# Side-chain swaps in a minibinder against Sphingomonas aerolata alpha-L-fucosidase

Target, possibly one domain of the enzyme: MLKGINALPWQTDTSNGDWFFNDRHPYKTTSQIVTMLADIVSKNGNMLLNVVMYPDGSLPPESETLLAELAPWMAVNAPAIHGTRPWKIFGEGPTETAAGMFSEKADYTPRDIRFTTKKDQLFAITLGEPAGTVAIAALALGNPHEPRAVRAVRLLGHRGPIRFRQTGQALVIDVPATLPTRHASAFRIDFA

Starting binder, 94 residues: SDVFELDDGIYLTIKELGPNVLLIKLSSKDGKDPLFSTLQIALGNVNPDDDDKNFPRIMAINDKDKSYPLAIDPKKKTVKRLDSDNKEIKKVSS

Backbone model:
């Protein structure tokens, strides 16, 4: 699929636990929820997340963990998610996903990238915790999407600039030794 | 909180905890017996003031063998029964 981005906004429903009251399913991890969210938003979708509770309104341990981990991730990374639009392409990477559909069973890696845009900013979200370098082929010099050179790279939650080089094959980003958030990282790309 | 009577003695309570966050509870015995709770979070590009981004929240709430398929409109703060030809449920309190 050349595009894989839905032209109209869409929403998908998911739960961190049971799909239906009487069914038992393993709980999704925070990393699964966050990477699904990035994939959905890059394709013009929204996630309606149901967080499992006991009938009396108290939380099982898995739901407490999800909320405790999701909140700080969103506090840092919301700029790459909320109020954003799809870019010209949704992403790149080695993990195959069906165009126009999300998958709860995708086993993403940090080499899987998803794009969102807000005004003049482009966000590249890794679907995992990167280390060493990140290479983004879609942002190579001479790419068909953006003729402007990359002027700066930032990492949401990280103080200071991020080292990078733009080659004919990829934008190559040096990843800091310590990541500001778990699960997924959002790089902000500024153009000349 | 908004309260809706779904059935005789069966109440749905919806509390808005934030712009994209609802606490949803089902109770019986005039609110004294909790049956179900969920925290529902809309993530992504939702905006109640933009019709293209104001998505209804579809859910089925179970009580034993009975299911209540609902559509909740977060902008209008209304509830419809999907198994009753989308009948809008009258709010009984706020």
């Amino acid at each position: 699929m050349l595009k894989g981005i839905n032209a109209l906004p869409w929403q998908t429903d998911t739960s961190n636990g049971d799909w239906f009251f009487n069914d038992r399913h393993p709980y999704k991890t925070t990393s699964q929820i966050v990477t699904m969210l990035a994939d959905i938003v890059s394709k013009n979708g929204n996630m309606l997340l149901n967080v499992v509770m006991y009938p009396d309104g108290s939380l099982p341990p898995e739901s407490e963990t999800l909320l405790a981990e999701l909140a700080p991730w969103m506090a840092v990374n919301a700029p790459a998610i909320h109020g954003t639009r799809p870019w010209k392409i949704f992403g790149e990477g080695p993990t195959e996903t069906a165009a126009g559909m999300f998958s709860e069973k995708a086993d993403y890696t940090p080499r899987d990238i998803r794009f969102t845009t807000k005004k003049d900013q482009l966000f590249a979200i890794t679907l995992g915790e990167p280390a060493g370098t990140v290479a983004i082929a879609a942002l190579a010099l001479g790419n068909p999407h953006e003729p402007r050179a990359v002027r700066a790279v930032r990492l949401l939650g990280h103080r200071g600039p991020i080292r990078f080089r733009q080659t004919g094959q990829a934008l190559v980003i040096d990843v800091p030794a310590t990541l500001p958030t778990r699960h997924a990282s959002a790089f902000r790309i500024d153009f000349a | 909180s908004d309260v809706f009577e779904l059935d005789d003695g069966i109440y749905l309570t919806i509390k808005e905890l934030g712009p994209n966050v609802l606490l949803i509870k089902l109770s019986s015995k005039d609110g004294k017996d909790p049956l179900f709770s969920t925290l529902q979070i809309a993530l992504g590009n939702v905006n109640p003031d933009d019709d293209d981004k104001n998505f209804p929240r579809i859910m089925a709430i179970n009580d034993k063998d009975k299911s209540y398929p609902l559509a909740i409109d977060p902008k209008k703060k209304t509830v419809k029964r999907l198994d009753s030809d989308n009948k809008e449920i009258k709010k009984v309190s706020s």

The site centers on a target strand. The binder's fourth strand lies alongside it, with Leu39, Ile41 and Leu43 making backbone hydrogen bonds to target Val51, Leu49 and Met47. Binder Pro34 and Ser37 meet the target loop spanning Met53 to Asp56, while the loop after the fourth strand reaches target Pro9, Gln11 and Asn46.

All structures and binding outcomes here are computed, not measured. Each mutant is built on and compared with the incumbent, the best design so far. Residues belong to the binder unless marked as the target's.

## Ala42Val/Asn45Thr

Ala42Val/Asn45Thr leaves computed binding about level, and the starting design stays. Val42 rests against target Leu48, which alanine only grazed. Thr45 trades hydrogen bonds with target Asn46 and Thr84 for others with target Gly45 and Arg85, while Pro56 loses its bond to target Gln11. Gains and losses may cancel.

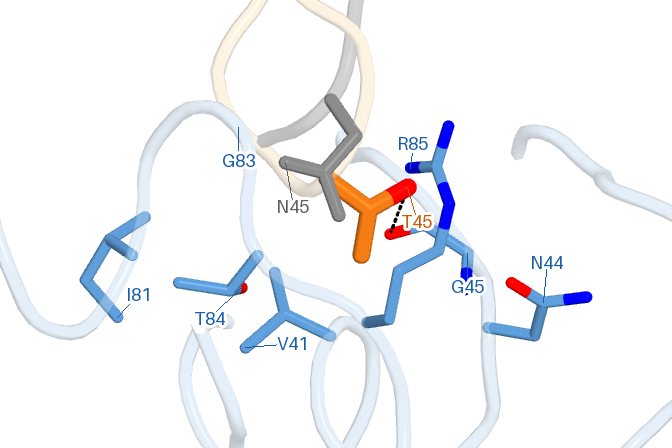
Asn45Thr near target Val41, Gly45, Thr84 and Arg85, with the old side chain gray, the new one orange and target residues blue. These views use one predicted model apiece and draw its polar contacts as dashes; the description keeps to bonds found in a majority of the models.

## Pro34His/Leu39Trp

With Pro34His/Leu39Trp, computed binding goes down sharply. In the incumbent, Pro34 touches target Asp56 and Leu39 fits against Leu67 on a target helix. The mutant cannot be placed reliably, so its contacts are unknown. Tryptophan may be too bulky, but either swap could be responsible.

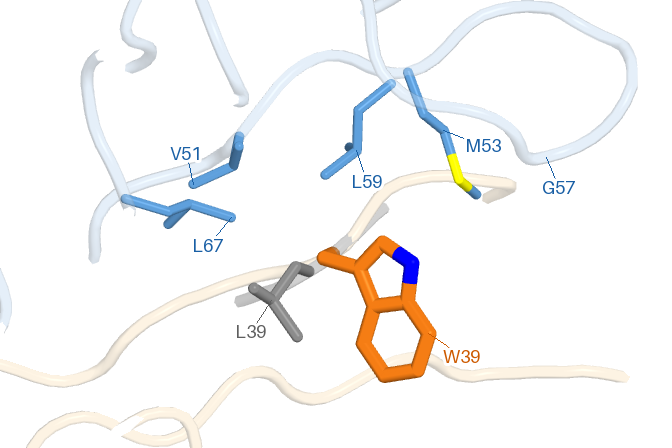
Leu39Trp among target Val51, Met53, Leu59 and Leu67.

## Lys25His/Arg57Asn

Lys25His/Arg57Asn sends computed binding far down. Lys25 only brushed target Asp56, whereas Arg57 lay against target Leu48. Asparagine may be too short and polar to cover that leucine, though the swaps are not separated and no dependable complex emerges.

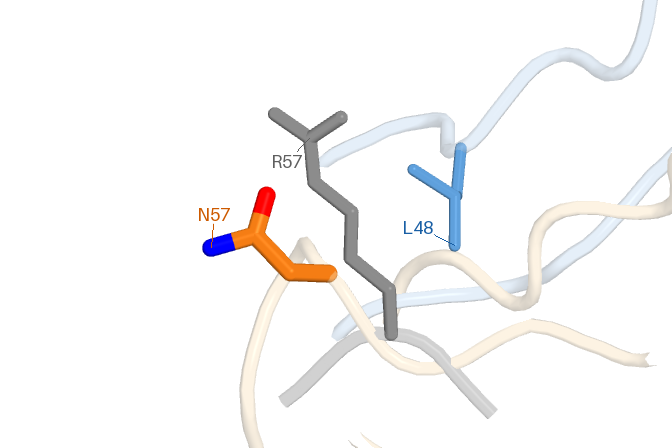
Arg57Asn beside target Leu48, with the mutant overlaid on the earlier design's pose.

## Gln40Tyr

Computed binding drops steeply with Gln40Tyr alone. Glutamine lies across target Leu48 and hydrogen-bonds to target Asn50. A rigid aromatic ring probably cannot do both in that space, although the mutant's placement is too uncertain to show it.

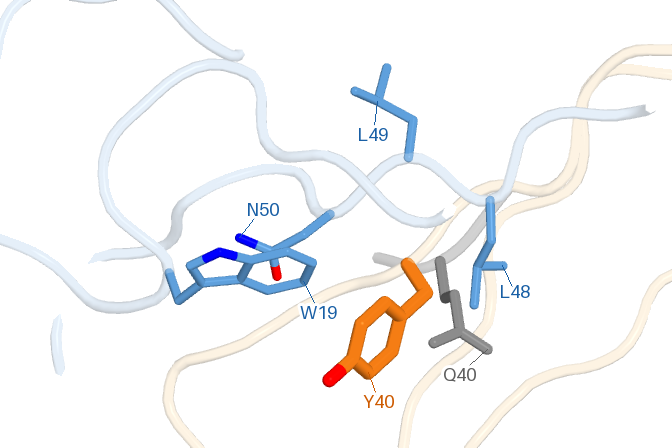
Gln40Tyr with target Trp19, Leu48, Leu49 and Asn50.

## Leu39Trp/Val46His

Leu39Trp/Val46His lowers computed binding greatly. The original side chains touch target Leu67 and Asn46, respectively, and their replacements have no trustworthy position. A second loss with Trp39 strengthens the suspicion of crowding without clearing His46.

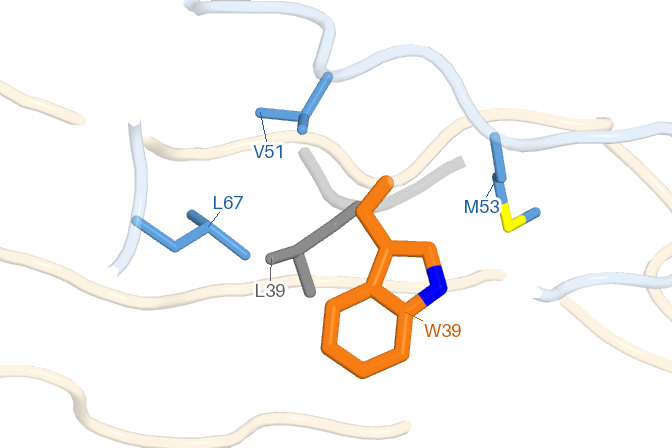
Leu39Trp beside target Val51, Met53 and Leu67.

## Thr38Phe/Arg57Lys

For Thr38Phe/Arg57Lys, computed binding falls a long way. Phenylalanine lacks the hydroxyl that Thr38 bonds to the backbone of target Val51, a plausible cost. Lysine keeps the charge of Arg57 but may cover target Leu48 differently. The modelled complex is too doubtful to settle it.

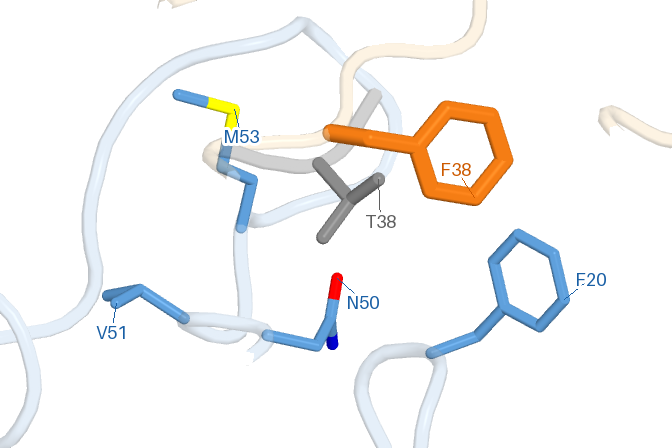
Thr38Phe near target Phe20, Asn50, Val51 and Met53.

## Asn47Asp/Lys53Arg

Computed binding goes up with Asn47Asp/Lys53Arg, which becomes the incumbent. Neither original residue holds a steady contact, nor does Asp47. Arg53, however, lies against target Pro9 and Arg85 and hydrogen-bonds to target Asn44, while Asn45 and Val46 gain hydrogen bonds. Arginine's flat guanidinium group can both stack and donate bonds, which may outweigh repulsion from target Arg85. An indirect contribution from Asp47 remains possible.

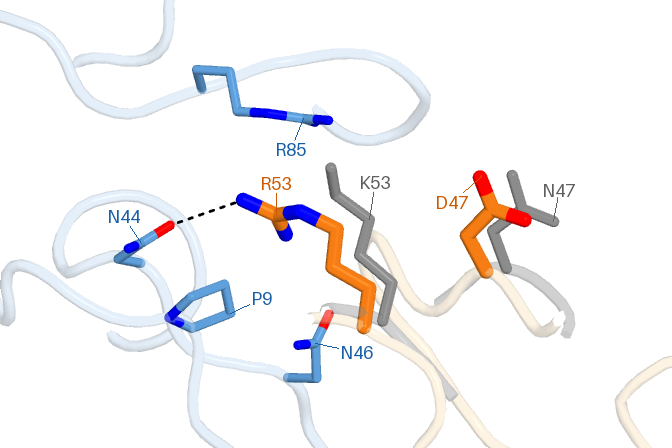
Lys53Arg and Asn47Asp with target Pro9, Asn44, Asn46 and Arg85.

## Leu23Phe

Leu23Phe makes little difference to computed binding and is not kept. Either side chain leans on target Met53. Contacts appear elsewhere, including Phe36 against target Phe20, but bring no evident benefit.

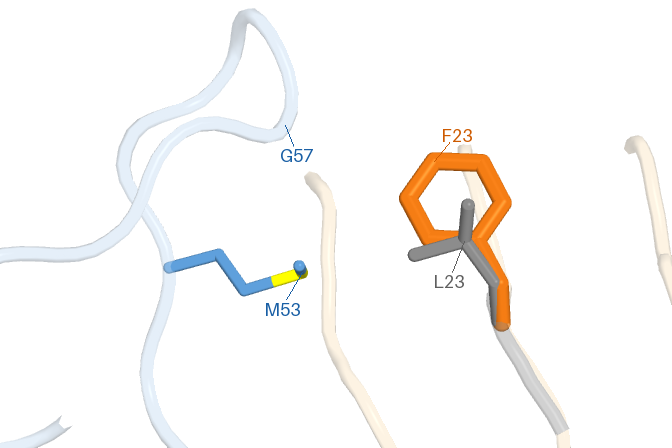
Leu23Phe next to target Met53 and Gly57.

## Val46Gln

Val46Gln raises computed binding and is carried forward. Glutamine keeps valine's contacts with target Asn46 and adds hydrogen bonds to target Gln11 and the backbone of target Met47. The longer amide seems to suit this polar patch, even though Asn45 gives up a bond to target Thr84.

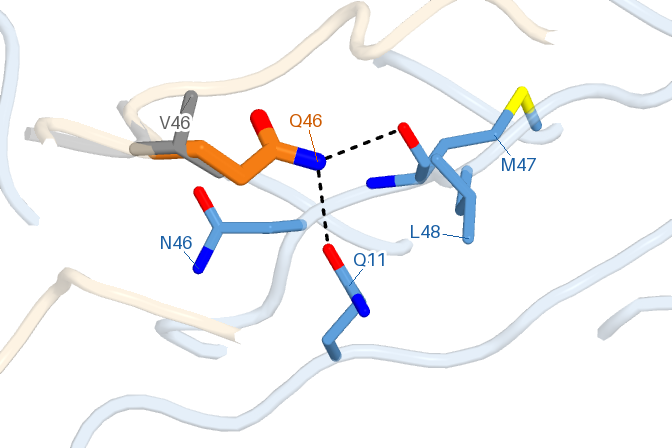
Val46Gln among target Gln11, Asn46, Met47 and Leu48.

## Asn45Asp/Arg53Val

Under Asn45Asp/Arg53Val, computed binding goes down heavily. Val53 scarcely reaches target Pro9 and loses target Asn44 and Arg85. Asp45 lacks the amide donor that asparagine offered to the target backbone around Ile81 to Thr84. Both losses could matter.

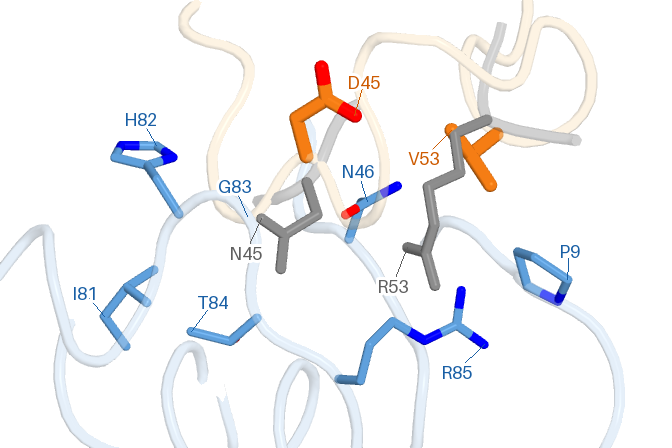
Asn45Asp and Arg53Val with target Pro9, Asn46 and Ile81 through Arg85.

## Arg53Leu

Arg53Leu reduces computed binding. Leucine still covers target Pro9, but the hydrogen bond to target Asn44 and the contact with target Arg85 disappear. This single swap suggests that hydrophobic contact alone cannot replace arginine's reach and polar tip.

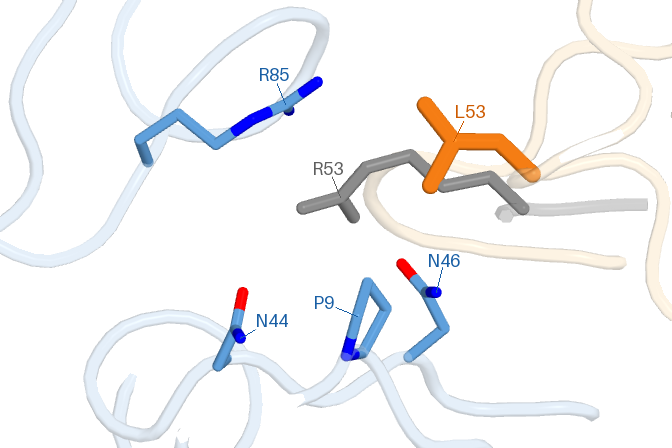
Arg53Leu near target Pro9, Asn44, Asn46 and Arg85.

## Pro34Val/Ile41Thr

A large fall in computed binding follows Pro34Val/Ile41Thr. Val34 retains contact with target Pro55 but not target Asp56. Thr41 keeps the backbone pairing and even adds contact with target Leu49, while Gln40 loses its bond to target Asn50. These modest shifts do not readily explain so large a fall.

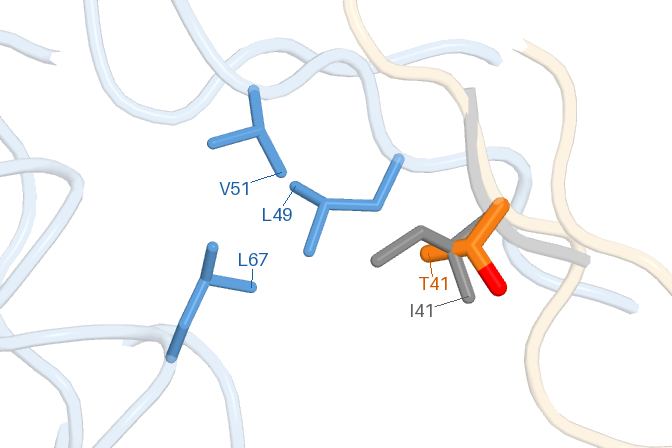
Ile41Thr beside target Leu49, Val51 and Leu67.

## Gly18Ala/Arg57Phe

Gly18Ala/Arg57Phe moves computed binding up, giving a new incumbent. Position 18 has no steady target contact before or after. Phe57 covers target Leu48 as arginine did, and a nonpolar ring is plausibly the better partner, though the swaps are not tested separately. Ser37 and Thr38 gain hydrogen bonds to target Gly57 and Asn50, while Gln46 loses its bond to target Gln11.

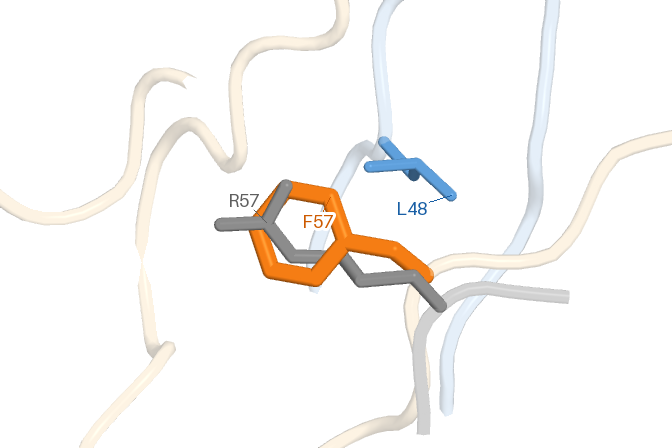
Arg57Phe beside target Leu48.

## Val21Met/Gln40Lys

Computed binding goes far down with Val21Met/Gln40Lys. Unlike valine, Met21 reaches target Leu70, Ala71 and Met74. Lys40 stays on target Leu48 but lacks glutamine's bond to target Asn50. Meanwhile Leu23 and Ser37 let go of target Met53 and Pro55, respectively, suggesting that the binder shifts toward the new patch.

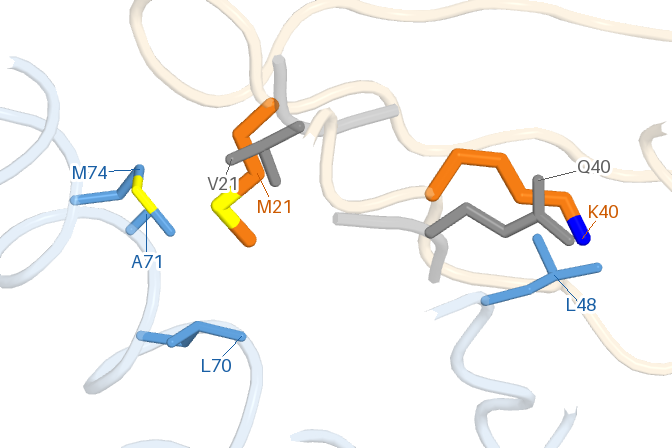
Gln40Lys and Val21Met with target Leu48, Leu70, Ala71 and Met74, the old binder overlaid on the new pose.

## Ser37Glu

Ser37Glu takes computed binding down. Serine nestles against target Met53 and Pro55 and bonds to the backbone of target Pro55 and Gly57. Glutamate holds only target Gly57, probably because it is longer and cannot donate a hydrogen bond as the hydroxyl does.

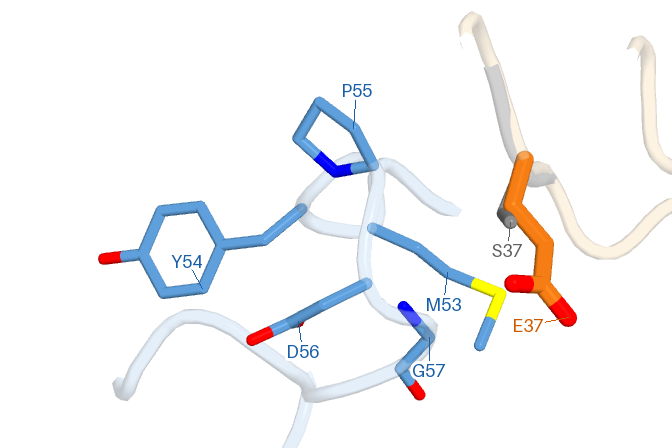
Ser37Glu alongside target Met53 through Gly57.

## Ile58Leu

Computed binding holds roughly steady with Ile58Leu, so the incumbent stands. Both isomers only skim target Asp13 and Leu48, and leucine's added approaches to target Gln11 and Trp19 are just as faint.

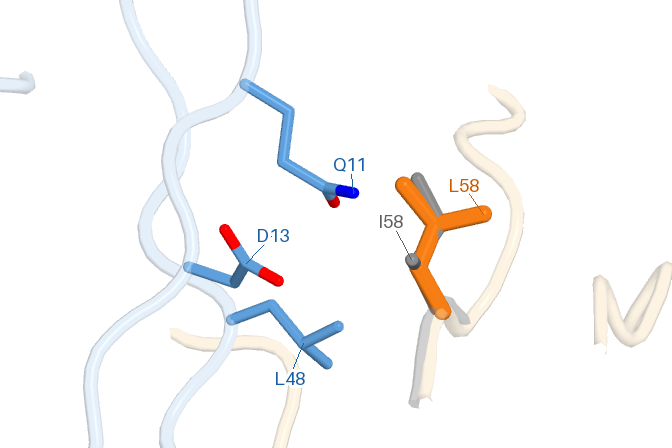
Ile58Leu near target Gln11, Asp13 and Leu48.

## Val21Met/Ser93Ala

Val21Met/Ser93Ala cuts computed binding severely. Position 93 has no lasting target contact in either form. Met21 again reaches target Leu70, Ala71 and Met74, and contacts with target Met53, Pro55 and Asp56 are lost. Seeing this pattern with Gln40 intact points to methionine drawing the binder out of position, although Val21Met is never tested alone.

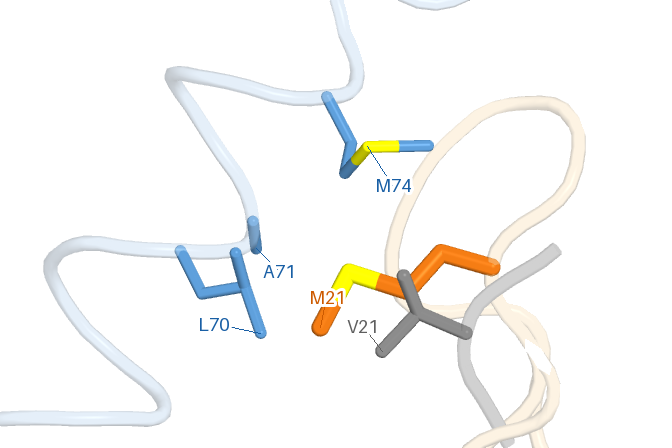
Val21Met with target Leu70, Ala71 and Met74, the old binder overlaid on the new pose.

## Leu39Glu

With Leu39Glu, computed binding plunges. The backbone bond to target Val51 survives, but the side chain leaves target Val51 and Leu67 for target Met53, and Ser37 and Thr38 lose hydrogen bonds. A carboxylate is probably too costly to bury where leucine sat.

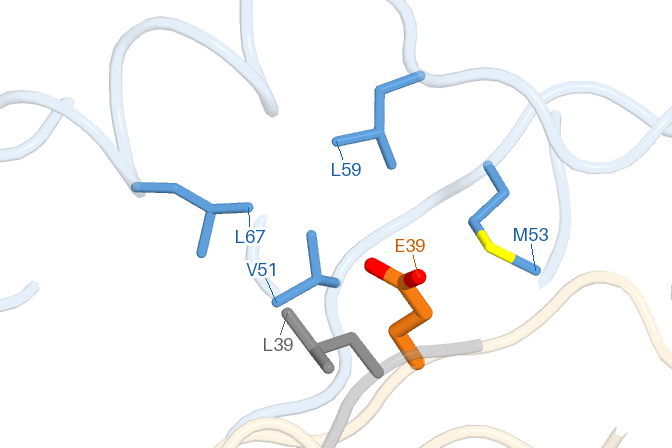
Leu39Glu among target Val51, Met53, Leu59 and Leu67.

## Gly18Ala/Val46Gln/Asn47Asp/Lys53Arg/Arg57Phe

The best design overall carries these five swaps, and its computed binding is far above that of the start. Its interface is confidently predicted and preserves the original strand pairing.

Final binder: SDVFELDDGIYLTIKELAPNVLLIKLSSKDGKDPLFSTLQIALGNQDPDDDDRNFPFIMAINDKDKSYPLAIDPKKKTVKRLDSDNKEIKKVSS

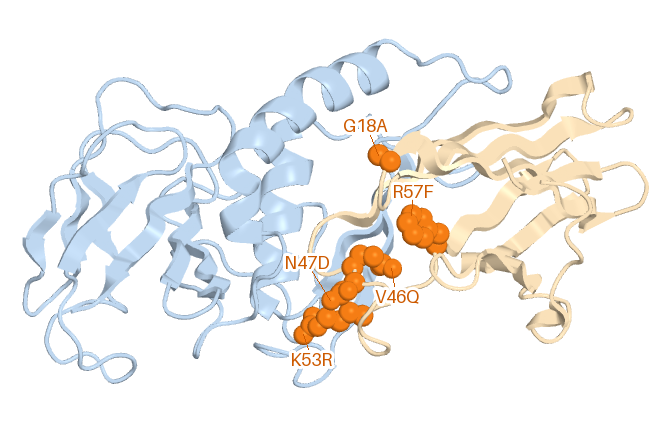
The final complex, with the target pale blue, the binder pale orange and side chains that differ from the start as orange spheres.

## What this target wants

The predictions favor a binder strand paired with target Met47, Leu49 and Val51 through positions 43, 41 and 39, all aliphatic in the best design. Leucine at 39 suits the patch at target Val51 and Leu67. Nearby, neutral polar side chains supply hydrogen bonds: Ser37 to the target loop at Pro55 and Gly57, and Thr38 and Gln40 to target Asn50.

Beyond that strand, they favor glutamine at 46 beside target Asn46, and arginine at 53 spanning target Pro9, Asn44 and Arg85, with Phe55 also resting on target Pro9. Phenylalanine at 57 appears to suit target Leu48, though it arrives together with Ala18. The conservative swaps at 23 and 58 change little.

The clearest things to avoid are glutamate at 37 or 39, tyrosine at 40 and an aliphatic replacement for Arg53. Paired swaps also cast doubt on tryptophan at 39, methionine at 21 and replacing Pro34. New contacts around target Ala71 and Met74 repeatedly accompany a looser hold on the target's Met53 loop and much lower computed binding, so the predictions favor keeping that loop engaged over reaching for more surface.